# A minibinder for a Staphylothermus marinus BFN domain

The target is a BFN domain-containing protein from Staphylothermus marinus.

Target sequence: MTEMSGELLLVKKIYGELVEQTIWFKNSTIPVVEARIKCLLENDELFQLDNVHPEVVFMLKKIDGEEIDDDRESIVDVIFSLEIVKDIMRHYLKRVIIDKFDHETRLYSAIAEFGNSSIEIRRTMIPSHAILLARLLEKPIYVRRELVMMQNRFYRGRK

Starting binder: SERERLAFLFFRYQAFIGFGDGGDEESAEKIAQAETVDEVFAIVRAAHERSGNDAILRPFRFQ

Here is the predicted structure of the unmutated complex.
Amino acid sequence: MTEMSGELLLVKKIYGELVEQTIWFKNSTIPVVEARIKCLLENDELFQLDNVHPEVVFMLKKIDGEEIDDDRESIVDVIFSLEIVKDIMRHYLKRVIIDKFDHETRLYSAIAEFGNSSIEIRRTMIPSHAILLARLLEKPIYVRRELVMMQNRFYRGRK
Amino acid sequence: SERERLAFLFFRYQAFIGFGDGGDEESAEKIAQAETVDEVFAIVRAAHERSGNDAILRPFRFQ
């Protein structure tokens, strides 16, 4: 595969969103919520993940300093409150890459890369989970350029 | 809470889409009008019993 097909774009900023909307169904309006992650890329383009679990959006908002009105902690909160665990994981996680799109399932996949210069371990992850992990550990997030181009072509039909 | 309300509206919407895509408009309509998680689950259970198959909603795969 050529270097061009493997190009990665760095994510500059992550936005987790819960968007309230209404939709029309059989002559009535129905309130709905969509949960999304928008990635602002180094070239100022956007990459978007739809159908994200709302809990991931809440956790991303918490990392960004938003108050969450719930005094109960998640398992992620508890595990990452242990500084030694967080420090070990931060030492080994190198980066996260939103890497592939499966056209049959219509699902993206991400790769979390762990290791050092001699050893590399790659784990395939749900993209929103990989983004959350990278945000918690303060590691870079990339999107494969071809996925950005694909998504842009898909959304060009929007008005 | 506001968090719980937003999560409910998200999950109700996913169930609504799933039944609509599956061709069960009656269930989709009932789900759209549900006000609690228990109501959504009751509708889903009733739809399963009515269809006579073990198929479950497939649309709850997250990004």
């Amino acid at each position: 595969m050529t270097e061009m097909s493997g190009e990665l774009l760095l994510v500059k900023k992550i936005y987790g969103e819960l968007v309230e909307q209404t939709i029309w169904f059989k002559n009535s309006t129905i309130p709905v919520v969509e949960a999304r992650i928008k990635c602002l890329l180094e070239n100022d383009e956007l990459f978007q993940l739809d159908n994200v679990h709302p809990e991931v959006v809440f956790m991303l908002k918490k990392i960004d300093g938003e108050e969450i009105d719930d005094d109960r902690e998640s398992i992620v909160d508890v595990i990452f409150s242990l500084e030694i665990v967080k420090d070990i994981m931060r030492h080994y996680l190198k980066r996260v890459i939103i890497d592939k799109f499966d056209h049959e399932t219509r699902l993206y996949s991400a790769i979390a890369e762990f290791g050092n210069s001699s050893i590399e371990i790659r784990r395939t992850m749900i993209p929103s989970h990989a983004i959350l992990l990278a945000r918690l550990l303060e590691k870079p997030i990339y999107v494969r350029r071809e996925l950005v181009m694909m998504q842009n072509r898909f959304y060009r039909g929007r008005k | 809470s506001e968090r719980e309300r937003l999560a409910f509206l998200f999950f109700r919407y996913q169930a609504f889409i799933g039944f609509g895509d599956g061709g069960d408009e009656e269930s989709a309509e009932k789900i759209a009008q549900a006000e609690t998680v228990d109501e959504v689950f009751a509708i889903v259970r009733a739809a399963h019993e009515r269809s006579g198959n073990d198929a479950i909603l497939r649309p709850f795969r997250f990004q």

All structures and binding effects here come from computation rather than measurement.

## The first helix and the tail

The first mutation, Y13F, alters a first-helix tyrosine that rests against target I23, V32 and E34. Placed in the template (the best binder so far), it is predicted to be highly unfavorable to binding. No reliable bound arrangement emerges. Since only a hydroxyl is removed, a polar tip may matter near the acidic E34.

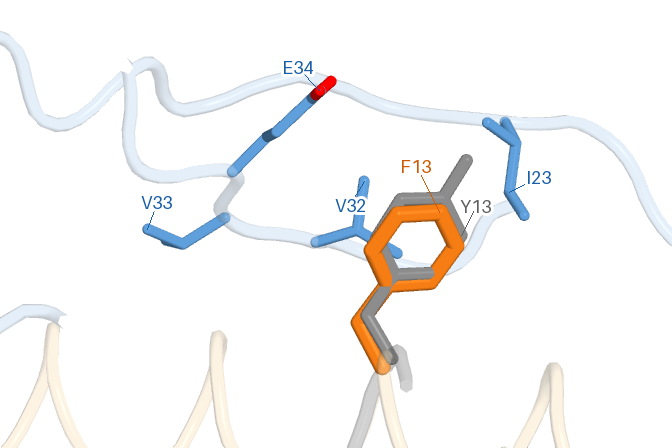
Y13F beside target I23, V32, V33 and E34, with the old side chain gray, the new one orange and the target's residues blue. Each close-up shows one of several predicted models, with close polar atoms joined by dashes; the text follows the consensus of the predictions, so the two can differ.

Y13M replaces the same ring with a flexible chain. Compared with the template, it produces much looser predicted binding. Methionine touches target V32, V33 and E34 but misses I23 and, like phenylalanine, has no side-chain hydrogen-bond donor. Nonpolar contact alone seems insufficient.

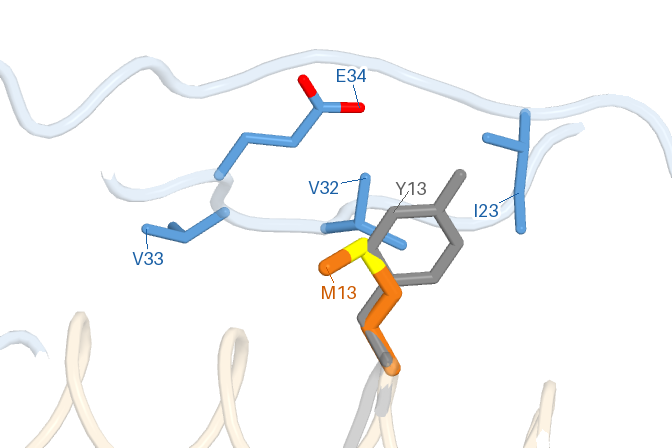
Y13M beside target I23, V32, V33 and E34.

R5N+F11L changes an arginine paired with target E20 and a ring lying against target H53 and P54. The modelled complex seems far more loosely bound. Neither new residue holds a steady contact, so the lost salt bridge, the lost packing or both could be responsible.

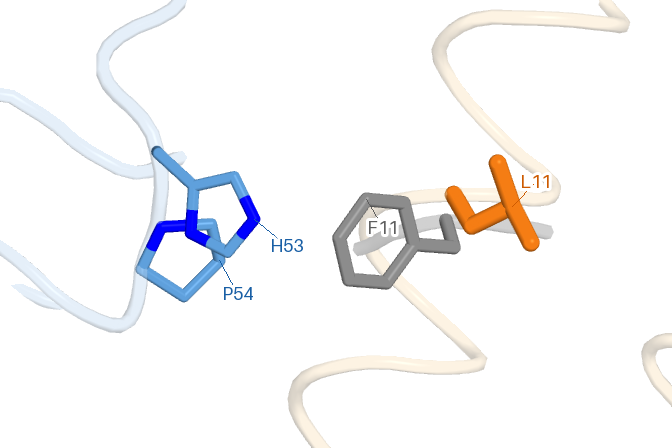
F11L beside target H53 and P54.

R61K+F62I alters the binder's tail, where R61 touches target L107 and bonds through its backbone to N51, while F62 meets target H53. Afterward, the predicted affinity is about the same. These contacts survive, and K61 adds a hydrogen bond to the backbone of target T105. Preserving charge and hydrophobicity apparently suffices.

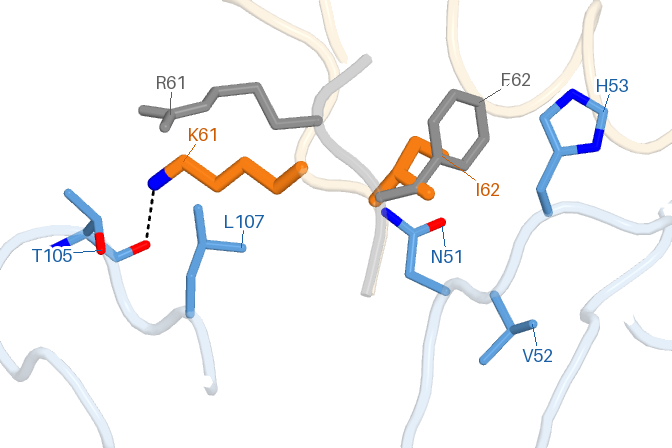
R61K+F62I among target N51, V52, H53, T105 and L107.

R12Y replaces a first-helix arginine that hydrogen-bonds to the backbone of target P31. In the model, this seems strongly unfavorable to binding. The mutant cannot be placed with confidence; perhaps a stiff ring cannot reach the backbone as arginine does.

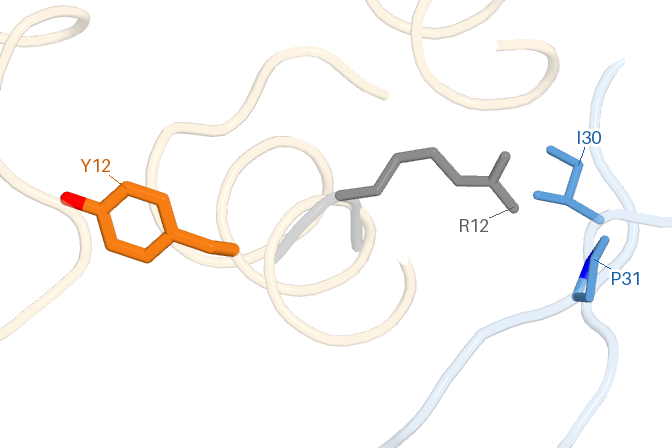
R12Y, overlaid on the template's pose, beside target I30 and P31.

F11E substitutes an acid for the ring that meets target H53 and P54. It produces far looser computed binding than the template. Glutamate finds no lasting partner, probably because a charged group is a poor substitute for a flat surface against histidine and proline.

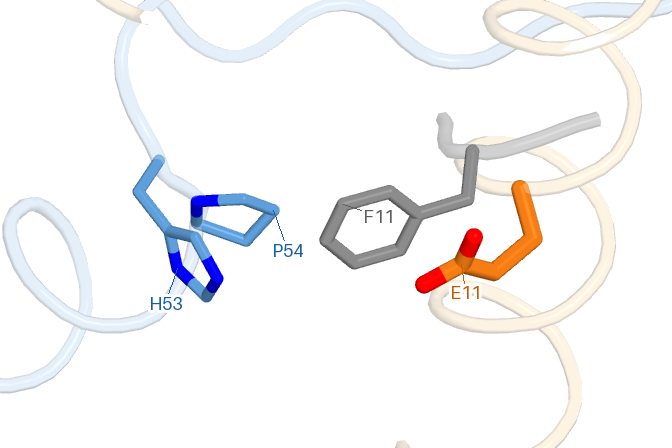
F11E beside target H53 and P54.

L6V+F62S shortens a leucine touching target L18 and E20, along with the tail residue on target H53. The predicted complex seems more loosely bound. V6 meets target L18 and F58, S62 only grazes the surface, and binder F10 loses target V33 and A35. Reduced hydrophobic bulk at either site could explain this.

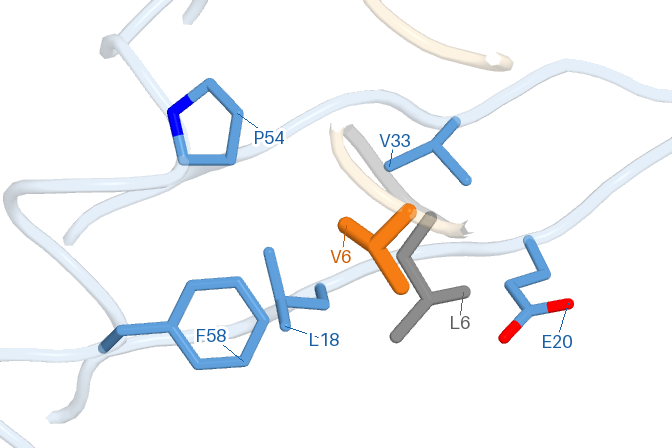
L6V among target L18, E20, V33, P54 and F58.

F62L+Q63N changes the ring on target H53 and the terminal glutamine, which touches target L49, D50 and L107 and bonds to the backbones of N51, R106, Y108 and S128. The predicted affinity is higher, and this mutant becomes the template. L62 contacts target N51 and H53, while N63 trades the R106 bond for one to the D50 backbone and lies against L49 and P127. The smaller pair may fit more snugly, though neither mutation can be credited alone.

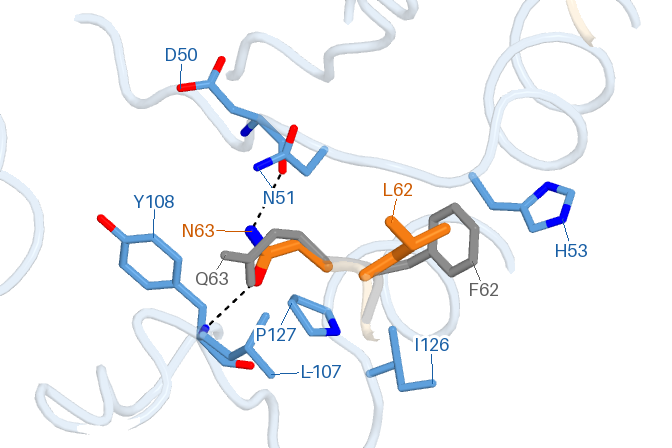
F62L+Q63N among target D50, N51, H53, Y108 and P127.

## The second helix

E29Y+A32V replaces a glutamate that touches target F25 and pairs with K26, plus an alanine against target I30. In the template, the combination is predicted to be very unfavorable to binding. No dependable pose results, leaving lost charge pairing and crowding as conjectures.

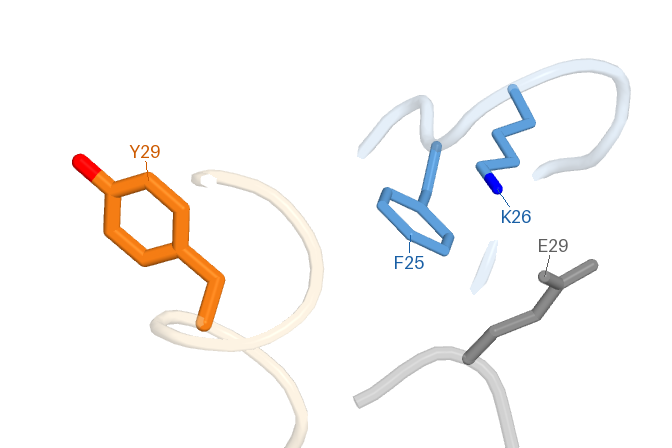
E29Y, overlaid on the template's pose, beside target F25 and K26.

## The middle of the first helix

F10S removes a ring spanning target V33, E34, A35 and P54. Relative to the template, it produces looser predicted binding. Serine retains only V33 and P54, and is probably too small and polar to cover this patch.

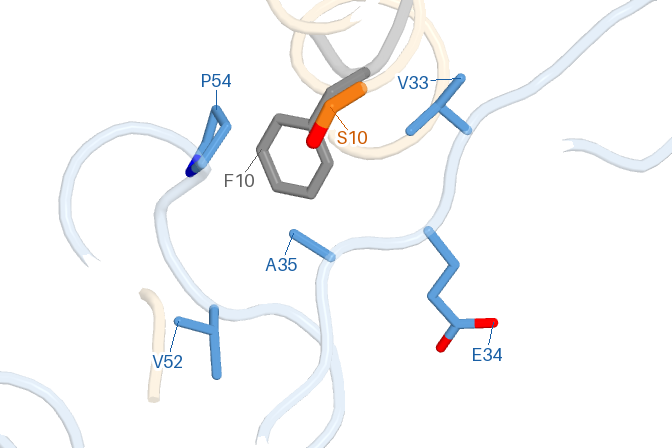
F10S among target V33, E34, A35, V52 and P54.

F10S+Q14N combines that mutation with shortening a glutamine that now just brushes target N51. The modelled complex seems more loosely bound than with the template. S10 again misses target E34 and A35, and N14 remains marginal at N51, apparently offering nothing to replace the ring.

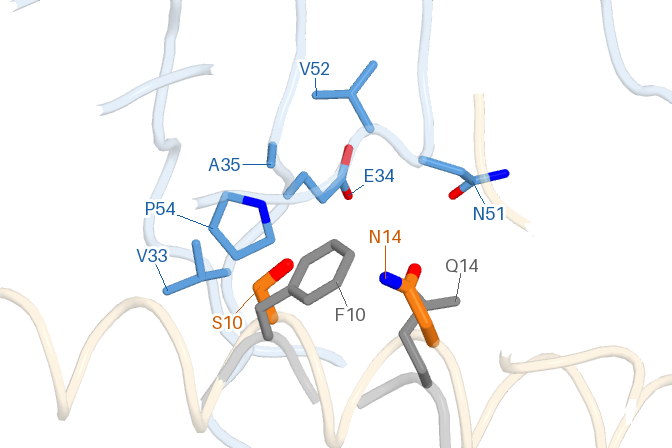
F10S+Q14N among target V33, E34, A35, N51 and P54.

Y13R puts a positive charge where tyrosine meets target I23, V32 and E34. The computed affinity is higher, and the mutation joins the template. Arginine keeps the V32 contact, forms a salt bridge with E34 and hydrogen-bonds to target N51, while binder L9 gains a backbone bond with target V33. A long stem with a hydrogen-bonding tip plausibly supplies what phenylalanine and methionine lack.

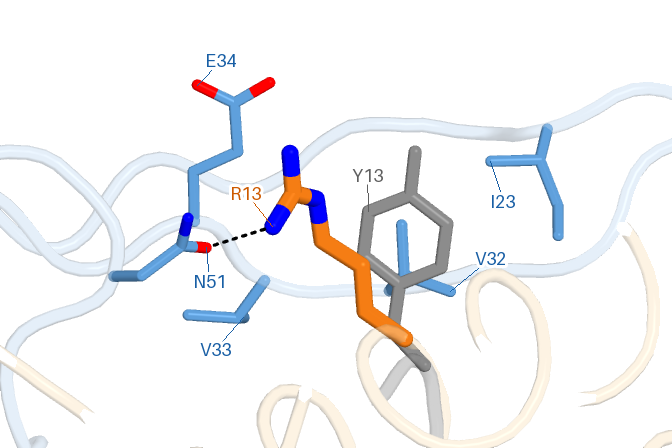
Y13R among target I23, V32, V33, E34 and N51.

F10V+R13W shrinks the residue on target V33, A35 and P54 and replaces the arginine bound to target E34 and N51. By prediction, this is highly unfavorable to binding. V10 keeps its partners, whereas W13 lies against target I23 and V32 without the polar links. Their loss is a likely cause, although valine may contribute.

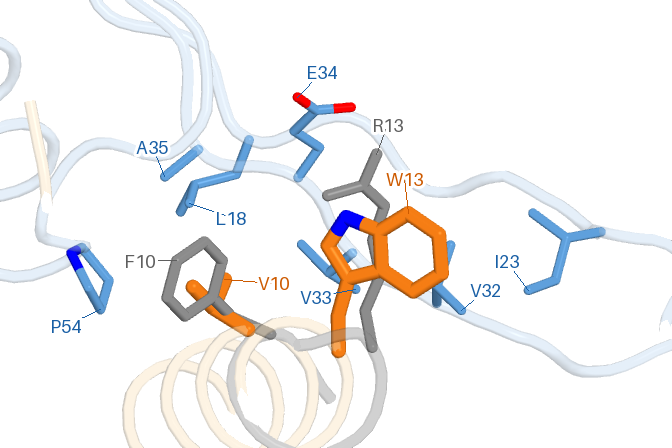
F10V+R13W among target I23, V32, V33, E34, A35 and P54.

## The amino-terminal end and the fourth helix

R3S shortens an arginine that touches target F58 and forms salt bridges with E55 and D70. It produces predicted binding roughly equivalent to the template's. Serine keeps F58 and hydrogen-bonds to target D69, which may offset losing those bridges and another between binder E4 and target R72. The template keeps arginine.

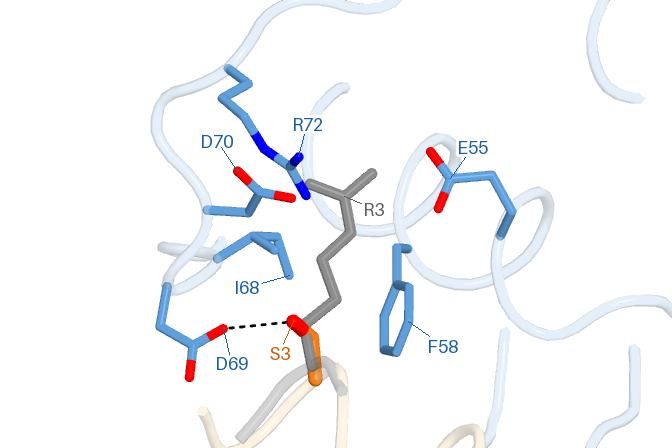
R3S among target E55, F58, D69, D70 and R72.

A7R lengthens an alanine that scarcely reaches target P54. The modelled complex seems about as tightly bound, and the template stands. R7 pairs with target E55, but the bridge from binder E4 to target R72 disappears, perhaps cancelling the gain.

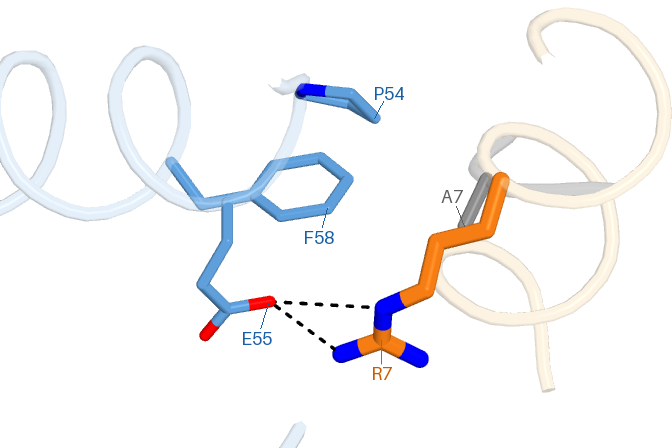
A7R beside target P54, E55 and F58.

R3W+F11Q replaces the arginine bridging target E55 and D70 and the ring on target H53. Afterward, the expected affinity is lower. W3 retains only target F58, and Q11 has no stable partner. Both lost charge pairing and lost packing may count.

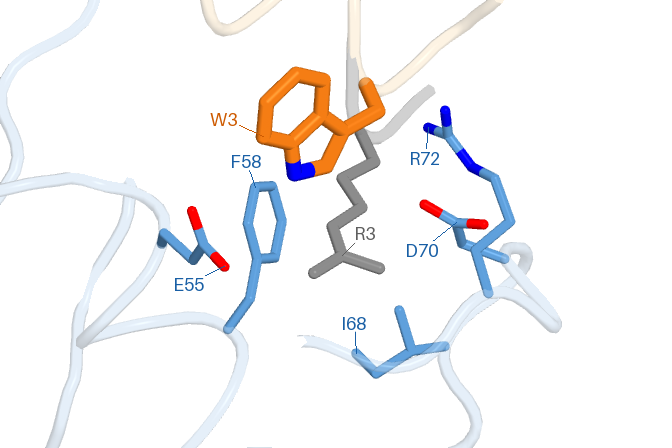
R3W among target E55, F58, I68, D70 and R72.

R58F changes an arginine in the binder's fourth helix that has no steady target contact. In the model, it seems strongly unfavorable to binding. Phenylalanine makes no lasting contact either, so local contacts do not explain the result. The effect may be indirect, as binder L6 loses target F58, and binder L9 loses target P31 and its backbone bond to V33.

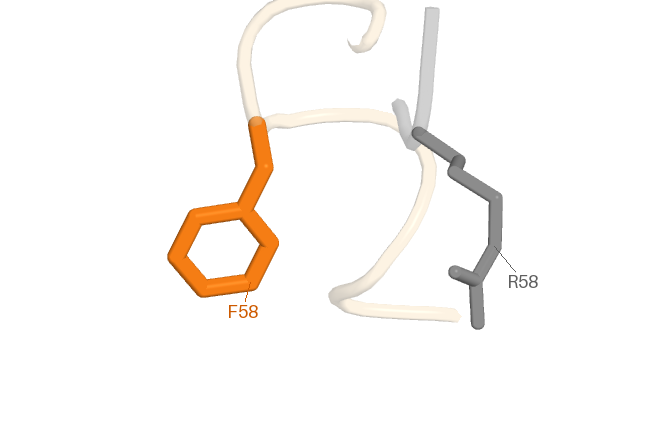
R58F, with the template overlaid on the mutant's pose and no target residue near enough to draw.

R3L places a hydrophobe where arginine meets target E55, F58 and D70. Compared with the template, it produces looser predicted binding. Leucine touches target F58, I68 and D70 but makes neither arginine's salt bridges nor serine's hydrogen bonds, suggesting that this acidic patch prefers a polar partner.

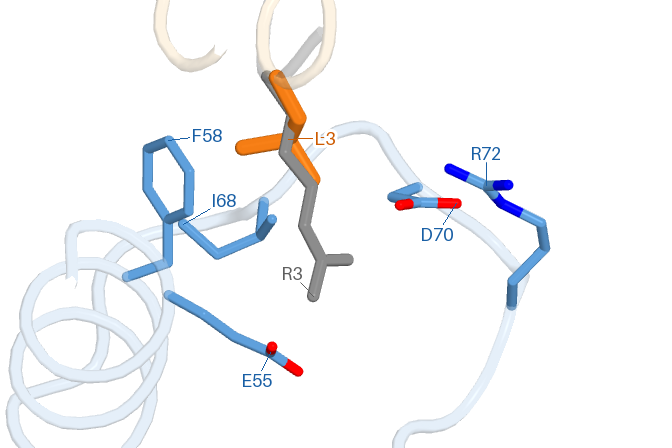
R3L among target E55, F58, I68, D70 and R72.

## The whole interface

The best design carries Y13R+F62L+Q63N. It is predicted to bind far better than the starting binder, with a confidently modelled interface.

Final binder: SERERLAFLFFRRQAFIGFGDGGDEESAEKIAQAETVDEVFAIVRAAHERSGNDAILRPFRLN

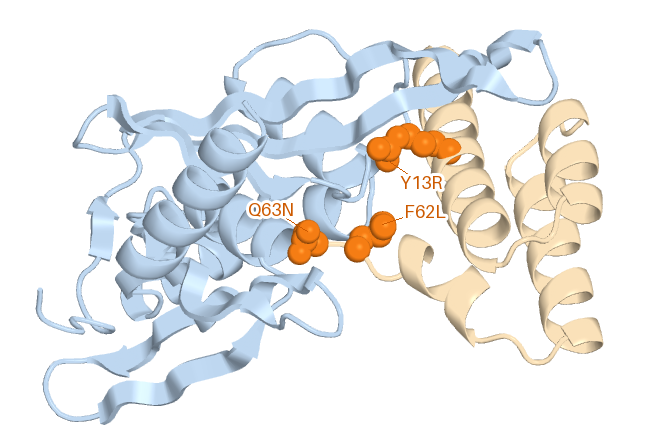
The final complex, with the target pale blue, the binder pale orange and side chains that differ from the start as orange spheres.

The predictions favor a first helix that combines hydrophobic coverage with well-placed polar groups. Binder L6, L9, F10, F11 and F16 cover target surfaces around F58, V32, V33, P54, H53 and F25. Binder position 13 does best with arginine, reaching target E34 and N51, while R12 bonds to the backbone of target P31. Binder position 3 accepts arginine or serine beside the target's acidic loop. In the tail, the favored pair is a hydrophobic L62 against target H53 and a short amide, N63, bonded to the target backbone.

The predictions disfavor nonpolar residues at binder position 13, tyrosine at 12, serine at 10, an acid at 11 and leucine at 3. Double mutants suggest, less directly, keeping the salt bridges from binder R5 and E29 to target E20 and K26. Binder R58 is also best retained, even though it has no steady contact with the target.